# Designing a minibinder for a Deltaproteobacteria Mrr domain protein

The target is a restriction endonuclease type IV Mrr domain-containing protein from a Deltaproteobacteria bacterium.

Target sequence: MSEILLYPDVAKWFKIYLQARHSHSVVKVYDSHKTNLSRLLFEKGLYRFFPEYNAFDIKIDITATIKSKRDFDLAFVECKLKPITLKDVGQIVGYSRVARPKYAFIISPEGISGALSSLLLTYGRYDILEYALNRRIRIAKWDIIRKEIDSSSFLPPGEFI

Starting binder: NELREDQRSYAKDLLEEILEEAAELKANKGDKSPENKMTEKIFKDHLKEFKSFAAEFMSSGSDDDSEEILELLAEVEAAGQ

In silico complex, binder last:
């Protein structure tokens, strides 16, 4: 099974998730796994909100835009089939430090690896998820049957739906 | 003039969302699910946002797409029925 088989359902969920939290905004969600962020921002006419956009040579599986009259925000989801590793977290943290999205998710039907579980749950090292002031990567288990995140699985805990 | 084009694009995107939401609500008339209630809230909020944007856009004194925006506003109001 390829990870790309998750993308349509994840994109649909992500549209619903973001739209519910930004009910006045236009939310658009893109399968961006083959398009670097720089190109996406240029093609959608969004580069003026990101002066450094030409340097965004990164690819995120799913990218969303949250547009209002005066503001523009990005949101990311990375999808894994296997348990999420420290390496996977490092990658999305790096991408998110570059582009500073309002939301950044990494999800898997299999949850997190043993090593990542130890750091987050046993040692409480949620600081490794921080990519900007008051912004941390959100880790969640993907429910293939319900086609949504399992909200009880969020790391860090405390996400409300 | 890129700013003005961005504003027109925003208005068209918003209308597209409103029309989809109106169609969904019509198809699910009487549905009391949390999902349909959320769609109803988003529809109302988008409708309010579009009307606010259209009023502000037209009051700017611009000679651009005022006729187009008025046409879109009529579609929005019809969709709210």
């Amino acid at each position: 099974m390829s990870e790309i088989l998750l993308y349509p359902d994840v994109a649909k969920w992500f549209k619903i998730y973001l739209q519910a939290r930004h009910s006045h905004s236009v939310v658009k969600v893109y399968d961006s796994h083959k398009t670097n962020l720089s190109r996406l921002l240029f093609e959608k006419g969004l580069y003026r909100f990101f002066p450094e956009y030409n340097a965004f040579d990164i690819k995120i599986d799913i990218t969303a835009t949250i547009k209002s009259k005066r503001d523009f925000d990005l949101a990311f989801v990375e999808c894994k089939l296997k348990p999420i590793t420290l390496k996977d977290v490092g990658q999305i943290v790096g991408y998110s430090r570059v582009a500073r999205p309002k939301y950044a998710f990494i999800i898997s039907p299999e949850g997190i690896s043993g090593a990542l579980s130890s750091l987050l749950l046993t040692y409480g090292r949620y600081d490794i998820l921080e990519y900007a002031l008051n912004r941390r990567i959100r880790i969640a288990k993907w429910d293939i049957i319900r086609k949504e995140i399992d909200s009880s699985s969020f790391l860090p805990p405390g996400e409300f739906i | 003039n890129e700013l003005r084009e961005d504003q027109r694009s925003y208005a068209k995107d918003l209308l597209e969302e409103i029309l989809e939401e109106a169609a969904e609500l019509k198809a699910n008339k009487g549905d009391k699910s949390p999902e349909n209630k959320m769609t109803e809230k988003i529809f109302k909020d988008h409708l309010k946002e579009f009307k606010s944007f259209a009023a502000e856009f037209m009051s700017s004194g611009s000679d651009d797409d005022s006729e187009e925006i008025l046409e879109l506003l009529a579609e929005v109001e019809a969709a709210g029925q």

The structures here are modeled, so every effect on binding is a prediction rather than a measurement.

## Helix 1 and the target's V26 and R48

What happens to predicted affinity when L14R is introduced into the binder? It falls sharply. In the starting design, L14 rests against the target's V26, whereas the mutant cannot be placed reliably on the target at all. A long, positively charged side chain probably suits this nonpolar contact poorly.

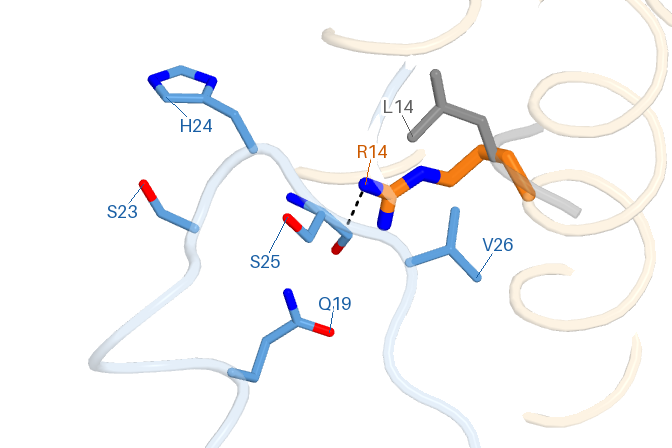
L14R near target Q19 and S23 to V26, with the old side chain gray, the new one orange and target residues blue. The close-ups each come from a single predicted structure, whose polar contacts are dashed; the description keeps to bonds found in a majority of the models.

Does D6W push the binder's predicted affinity up or down? Up. D6 forms a salt bridge with target R48. Tryptophan instead lies against target L46, F49, K67, R70 and F72 and hydrogen bonds to the S68 backbone. Covering this partly hydrophobic patch with a broad ring seems worth more than the charge pair. This mutant becomes the current lead.

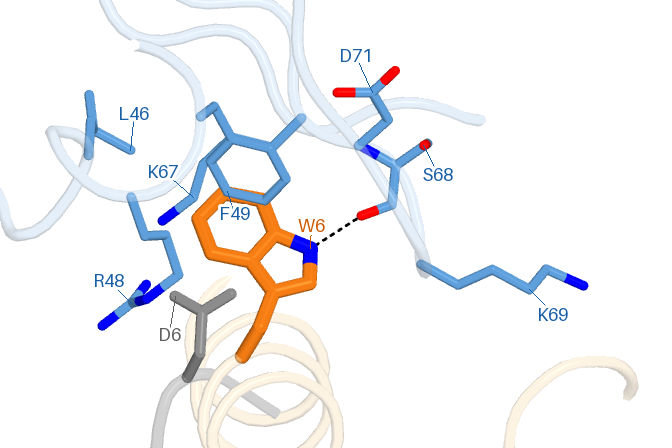
D6W with target L46, R48, F49 and K67 to K69.

## The target's loops around H24 and K69

Is predicted binding gained or reduced with H46T? Reduced, so the current lead stays. The binder's H46, on helix 2, touches target H24 and hydrogen bonds to Q19 and the S25 backbone. Threonine keeps no lasting contact, probably because it is too short to reach these partners.

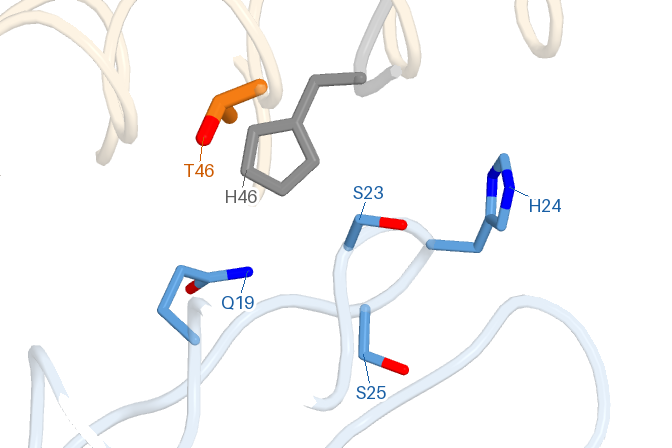
H46T with target Q19, S23, H24 and S25.

Would L3E be considered an affinity-maturing change? No, predicted affinity stays about flat, and the change is not kept. The binder's L3 has no consistent partner, while glutamate forms a salt bridge with target R70. Near the start of helix 1, that pair may be too exposed to water to add much.

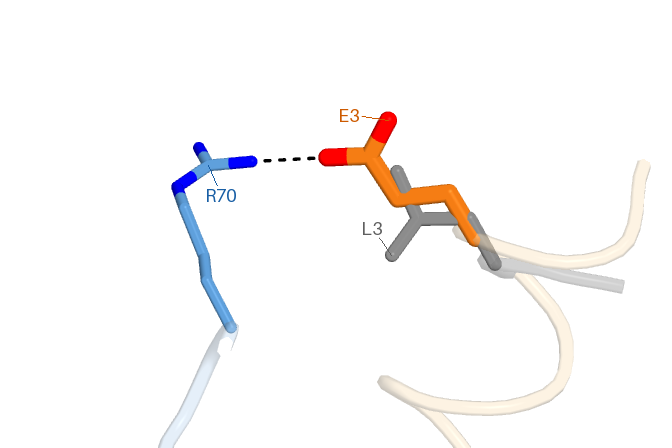
L3E with target R70.

Does combining Y10D and E56R compromise binding relative to the current lead? Yes, the model ranks it lower. The binder's Y10 lies across target V26, K67, S68 and K69, but aspartate engages only K67, forming a salt bridge. On helix 2, E56 pairs with target K69 and R70, whereas arginine, sharing their charge, makes no stable contact. The binder shifts, and its W6 leaves target L46 and F49. Either change could be responsible.

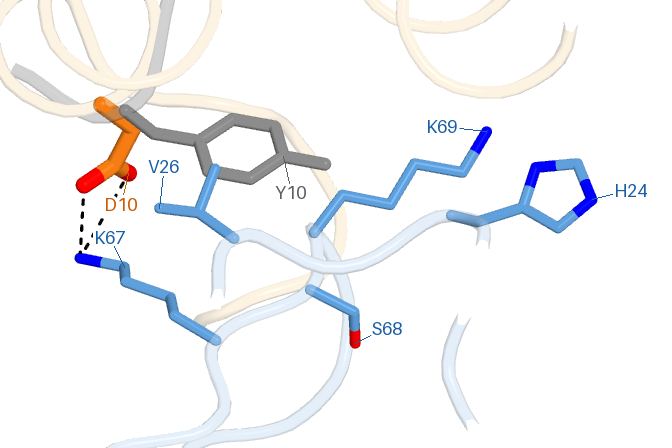
Y10D with target H24, V26 and K67 to K69.

What happens to predicted affinity when Q7Y and H46G enter the binder together? It drops steeply, and no reliable bound arrangement emerges. Q7 only grazes target K69, while H46 hydrogen bonds to Q19 and the S25 backbone. Glycine cannot supply those side-chain bonds and may loosen helix 2, although the tyrosine could share the blame.

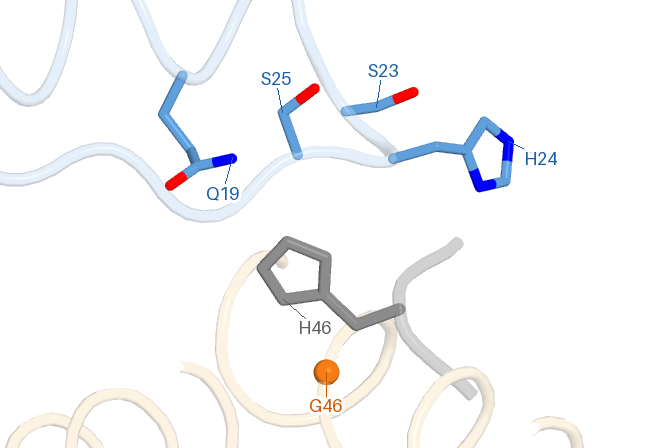
H46G with target Q19, S23, H24 and S25.

Do W6E and D45Q together move predicted affinity up or down? Far down. Glutamate at binder position 6 gives up the tryptophan's patch and merely brushes target R48. Glutamine at 45 stays against target S23 and H24, moving its hydrogen bond from the former to the latter. Losing the ring is the likelier cause, though this pair does not isolate it.

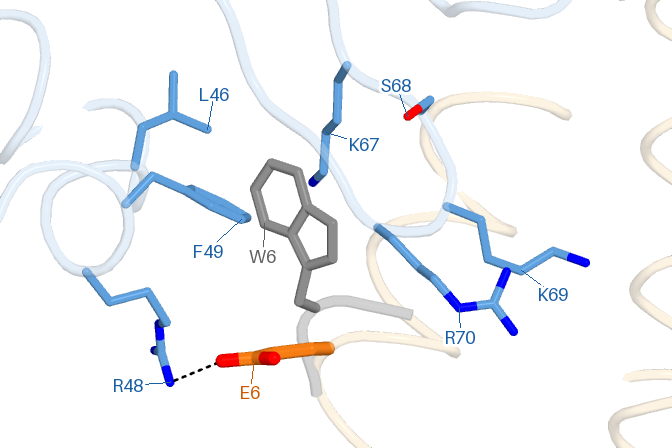
W6E with target L46, R48, F49 and K67 to R70.

Is modeled binding gained or reduced with Y10V? Neither; it is about unchanged, and tyrosine stays. Of the ring's partners, target V26 and K67 to K69, valine retains only S68. A new hydrogen bond from binder S52 to target K69 may compensate. Position 10 apparently can do without a ring here.

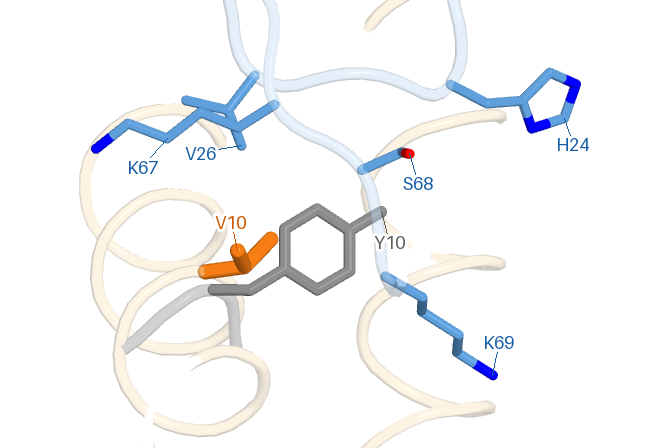
Y10V with target H24, V26 and K67 to K69.

## Helix 2 and its partners

Would I42Y count as an affinity-maturing change? No, it severely erodes predicted affinity. The binder's I42 sits against target Q19 and S23, and tyrosine adds A20. However, binder M38 loses A20, Y10 loses target V26, and W6 loses target R70. The larger ring may disturb how both helices sit.

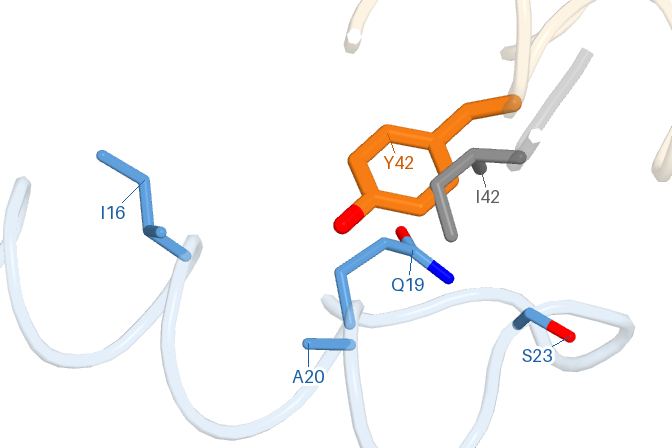
I42Y with target I16, Q19, A20 and S23.

Does pairing S9I with F53L compromise binding? No, it is predicted to roughly match the current lead, which stays. The binder's S9 has only slight contact with target K67, and isoleucine has no regular partner. At 53, leucine leans on target K69 as phenylalanine does, suggesting that either can cover the lysine's hydrocarbon stem.

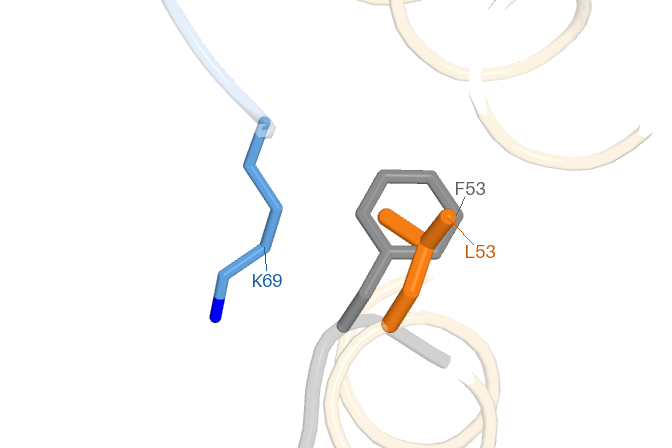
F53L with target K69.

## The helix 1 face and helix 3

What happens to predicted affinity when the binder takes Y10F and S66N? It rises, making this mutant the current lead. Phenylalanine lacks tyrosine's hydroxyl but keeps its contacts with target V26 and K67 to K69. Position 66, on helix 3, has no persistent target contact before or after. Binder E17 gains contact with target V26, and D45 gains a backbone hydrogen bond to target H24. Neither change can be credited alone.

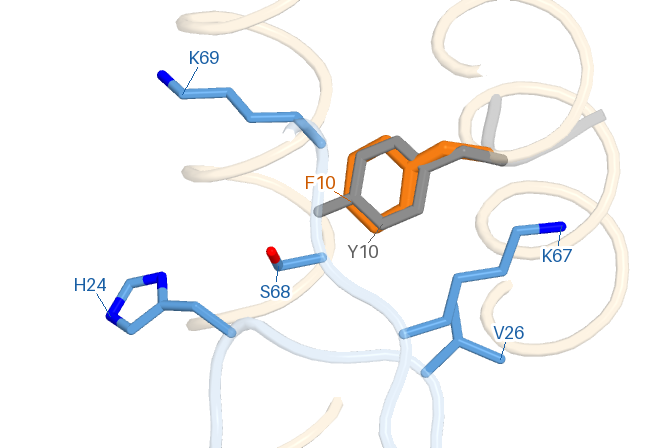
Y10F with target H24, V26 and K67 to K69.

Does L70K send the binder's predicted affinity up or down? Up, and it joins the current lead. Neither leucine nor lysine at this helix 3 position holds any contact with the target. Binder Q7 gains a hydrogen bond to the target's K69 backbone, but the contacts do not explain how this distant change helps.

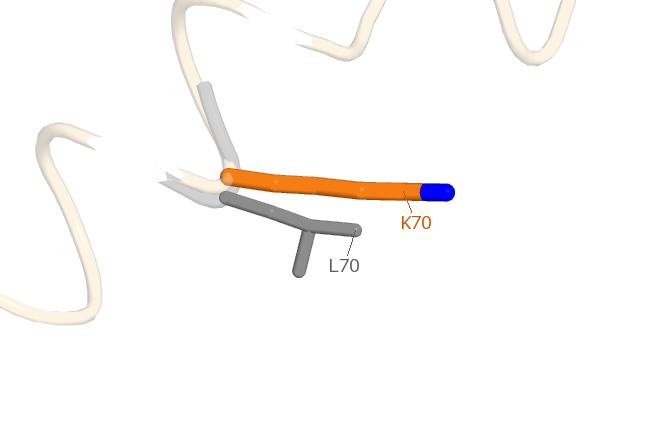
L70K, with no target residue close enough to be drawn.

## Around the target's K15 and V26

Is predicted binding gained or reduced with H46Y? Reduced. The binder's H46 touches target H24 and hydrogen bonds to Q19 and the backbone of S23 and S25. Tyrosine keeps the Q19 bond and reaches K15 and V26, but abandons the loop. Together with the threonine result, this suggests that histidine's fit to that loop is what matters, and it stays.

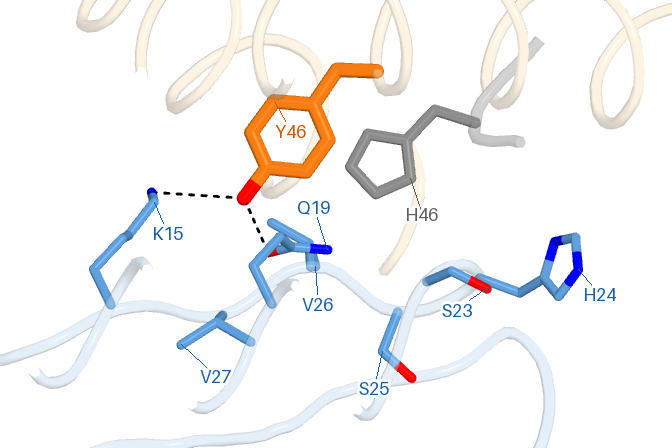
H46Y with target K15, Q19 and S23 to V27.

Would E17Y with K41L be an affinity-maturing pair? No, predicted affinity erodes greatly. The binder's E17 touches target V26 and forms a salt bridge with K15. Tyrosine contacts K15, V26 and V27 and hydrogen bonds to the V27 backbone, but cannot pair charges. Binder E16 also loses its bridge to target K28, though D13 gains one. At binder position 41, a faint contact with target S23 disappears. Lost charge pairing may contribute, but the changes are not separated.

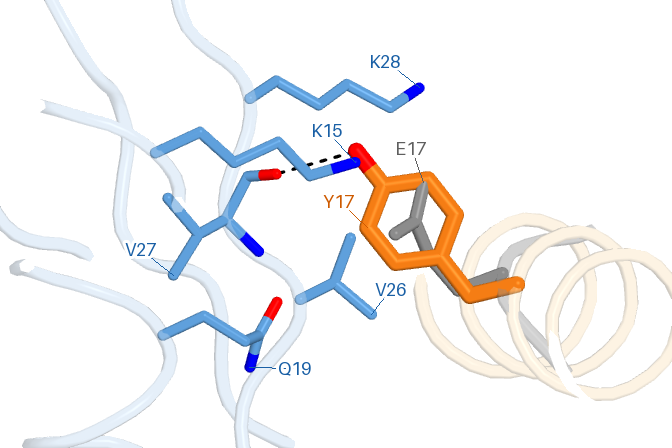
E17Y with target K15, Q19 and V26 to K28.

Does F10L compromise binding relative to the current lead? Yes, badly, in the prediction. Leucine keeps target K67 and S68 but loses V26 and K69, while binder W6 loses target L46, F72 and its bond to S68. Since valine was tolerated in an earlier lead, a missing ring is an incomplete explanation; the disturbance of W6 may matter more.

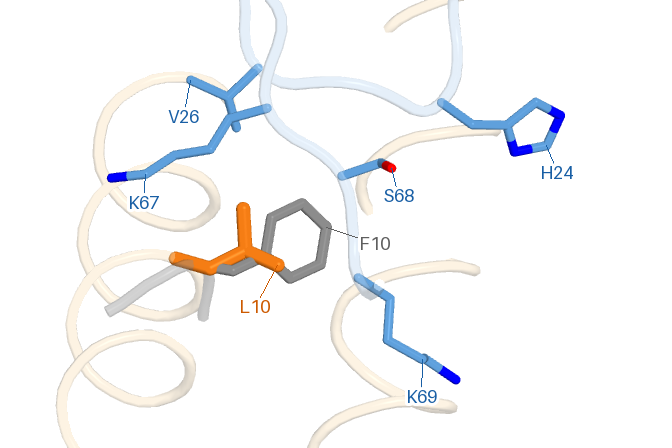
F10L with target H24, V26 and K67 to K69.

What happens to predicted affinity when L14A is introduced? It falls, and leucine stays. Alanine hardly reaches target V26, and neighboring binder D13 loses its close fit against target V26 and K28. With arginine also faring poorly, this position seems to need nonpolar bulk.

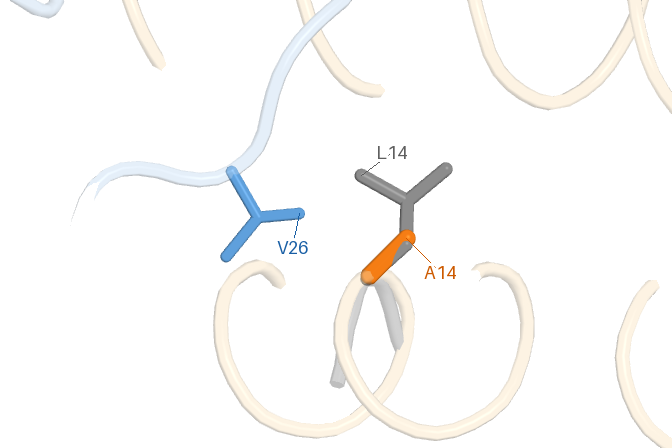
L14A with target V26.

## What the target wants

The best design carries D6W, Y10F, S66N and L70K. It is predicted to bind far better than the start, with a confidently modeled interface.

Final binder: NELREWQRSFAKDLLEEILEEAAELKANKGDKSPENKMTEKIFKDHLKEFKSFAAEFMSSGSDDDNEEIKELLAEVEAAGQ

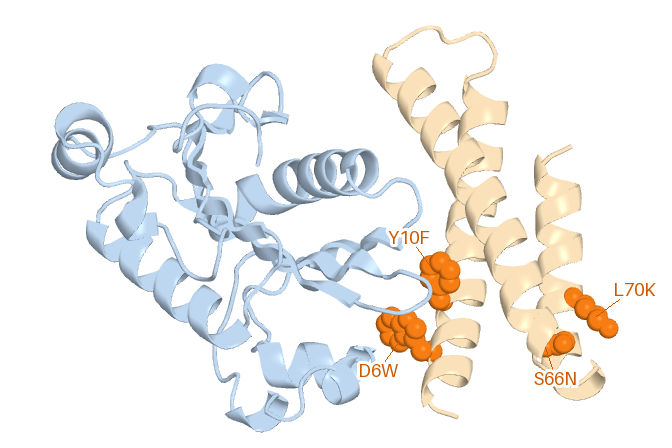
The whole final complex, with the target pale blue, the binder pale orange and side chains that differ from the start as orange spheres.

On binder helix 1, the predictions favor tryptophan at 6 against the target's L46, F49 and F72, phenylalanine at 10 across V26 and K67 to K69, and leucine at 14 against V26. Acidic binder residues D13, E16 and E17 meet target K67, K28 and K15, respectively.

On helix 2, they favor a compact hydrophobic residue at 42 and histidine at 46, bonded to target Q19 and the S23 to S25 loop. Binder D45 and E49 also hold that loop, while F53 and E56 meet target K69. The helix 3 changes accompany predicted gains without a direct contact to explain them.

The predictions argue against arginine or alanine at binder position 14, leucine at 10, tyrosine at 42, and threonine or tyrosine at 46. Removing W6 or the acids at 17 and 56 also looks risky, though each was removed only alongside another change. An added contact seems to offer little if it disturbs the ones already in place.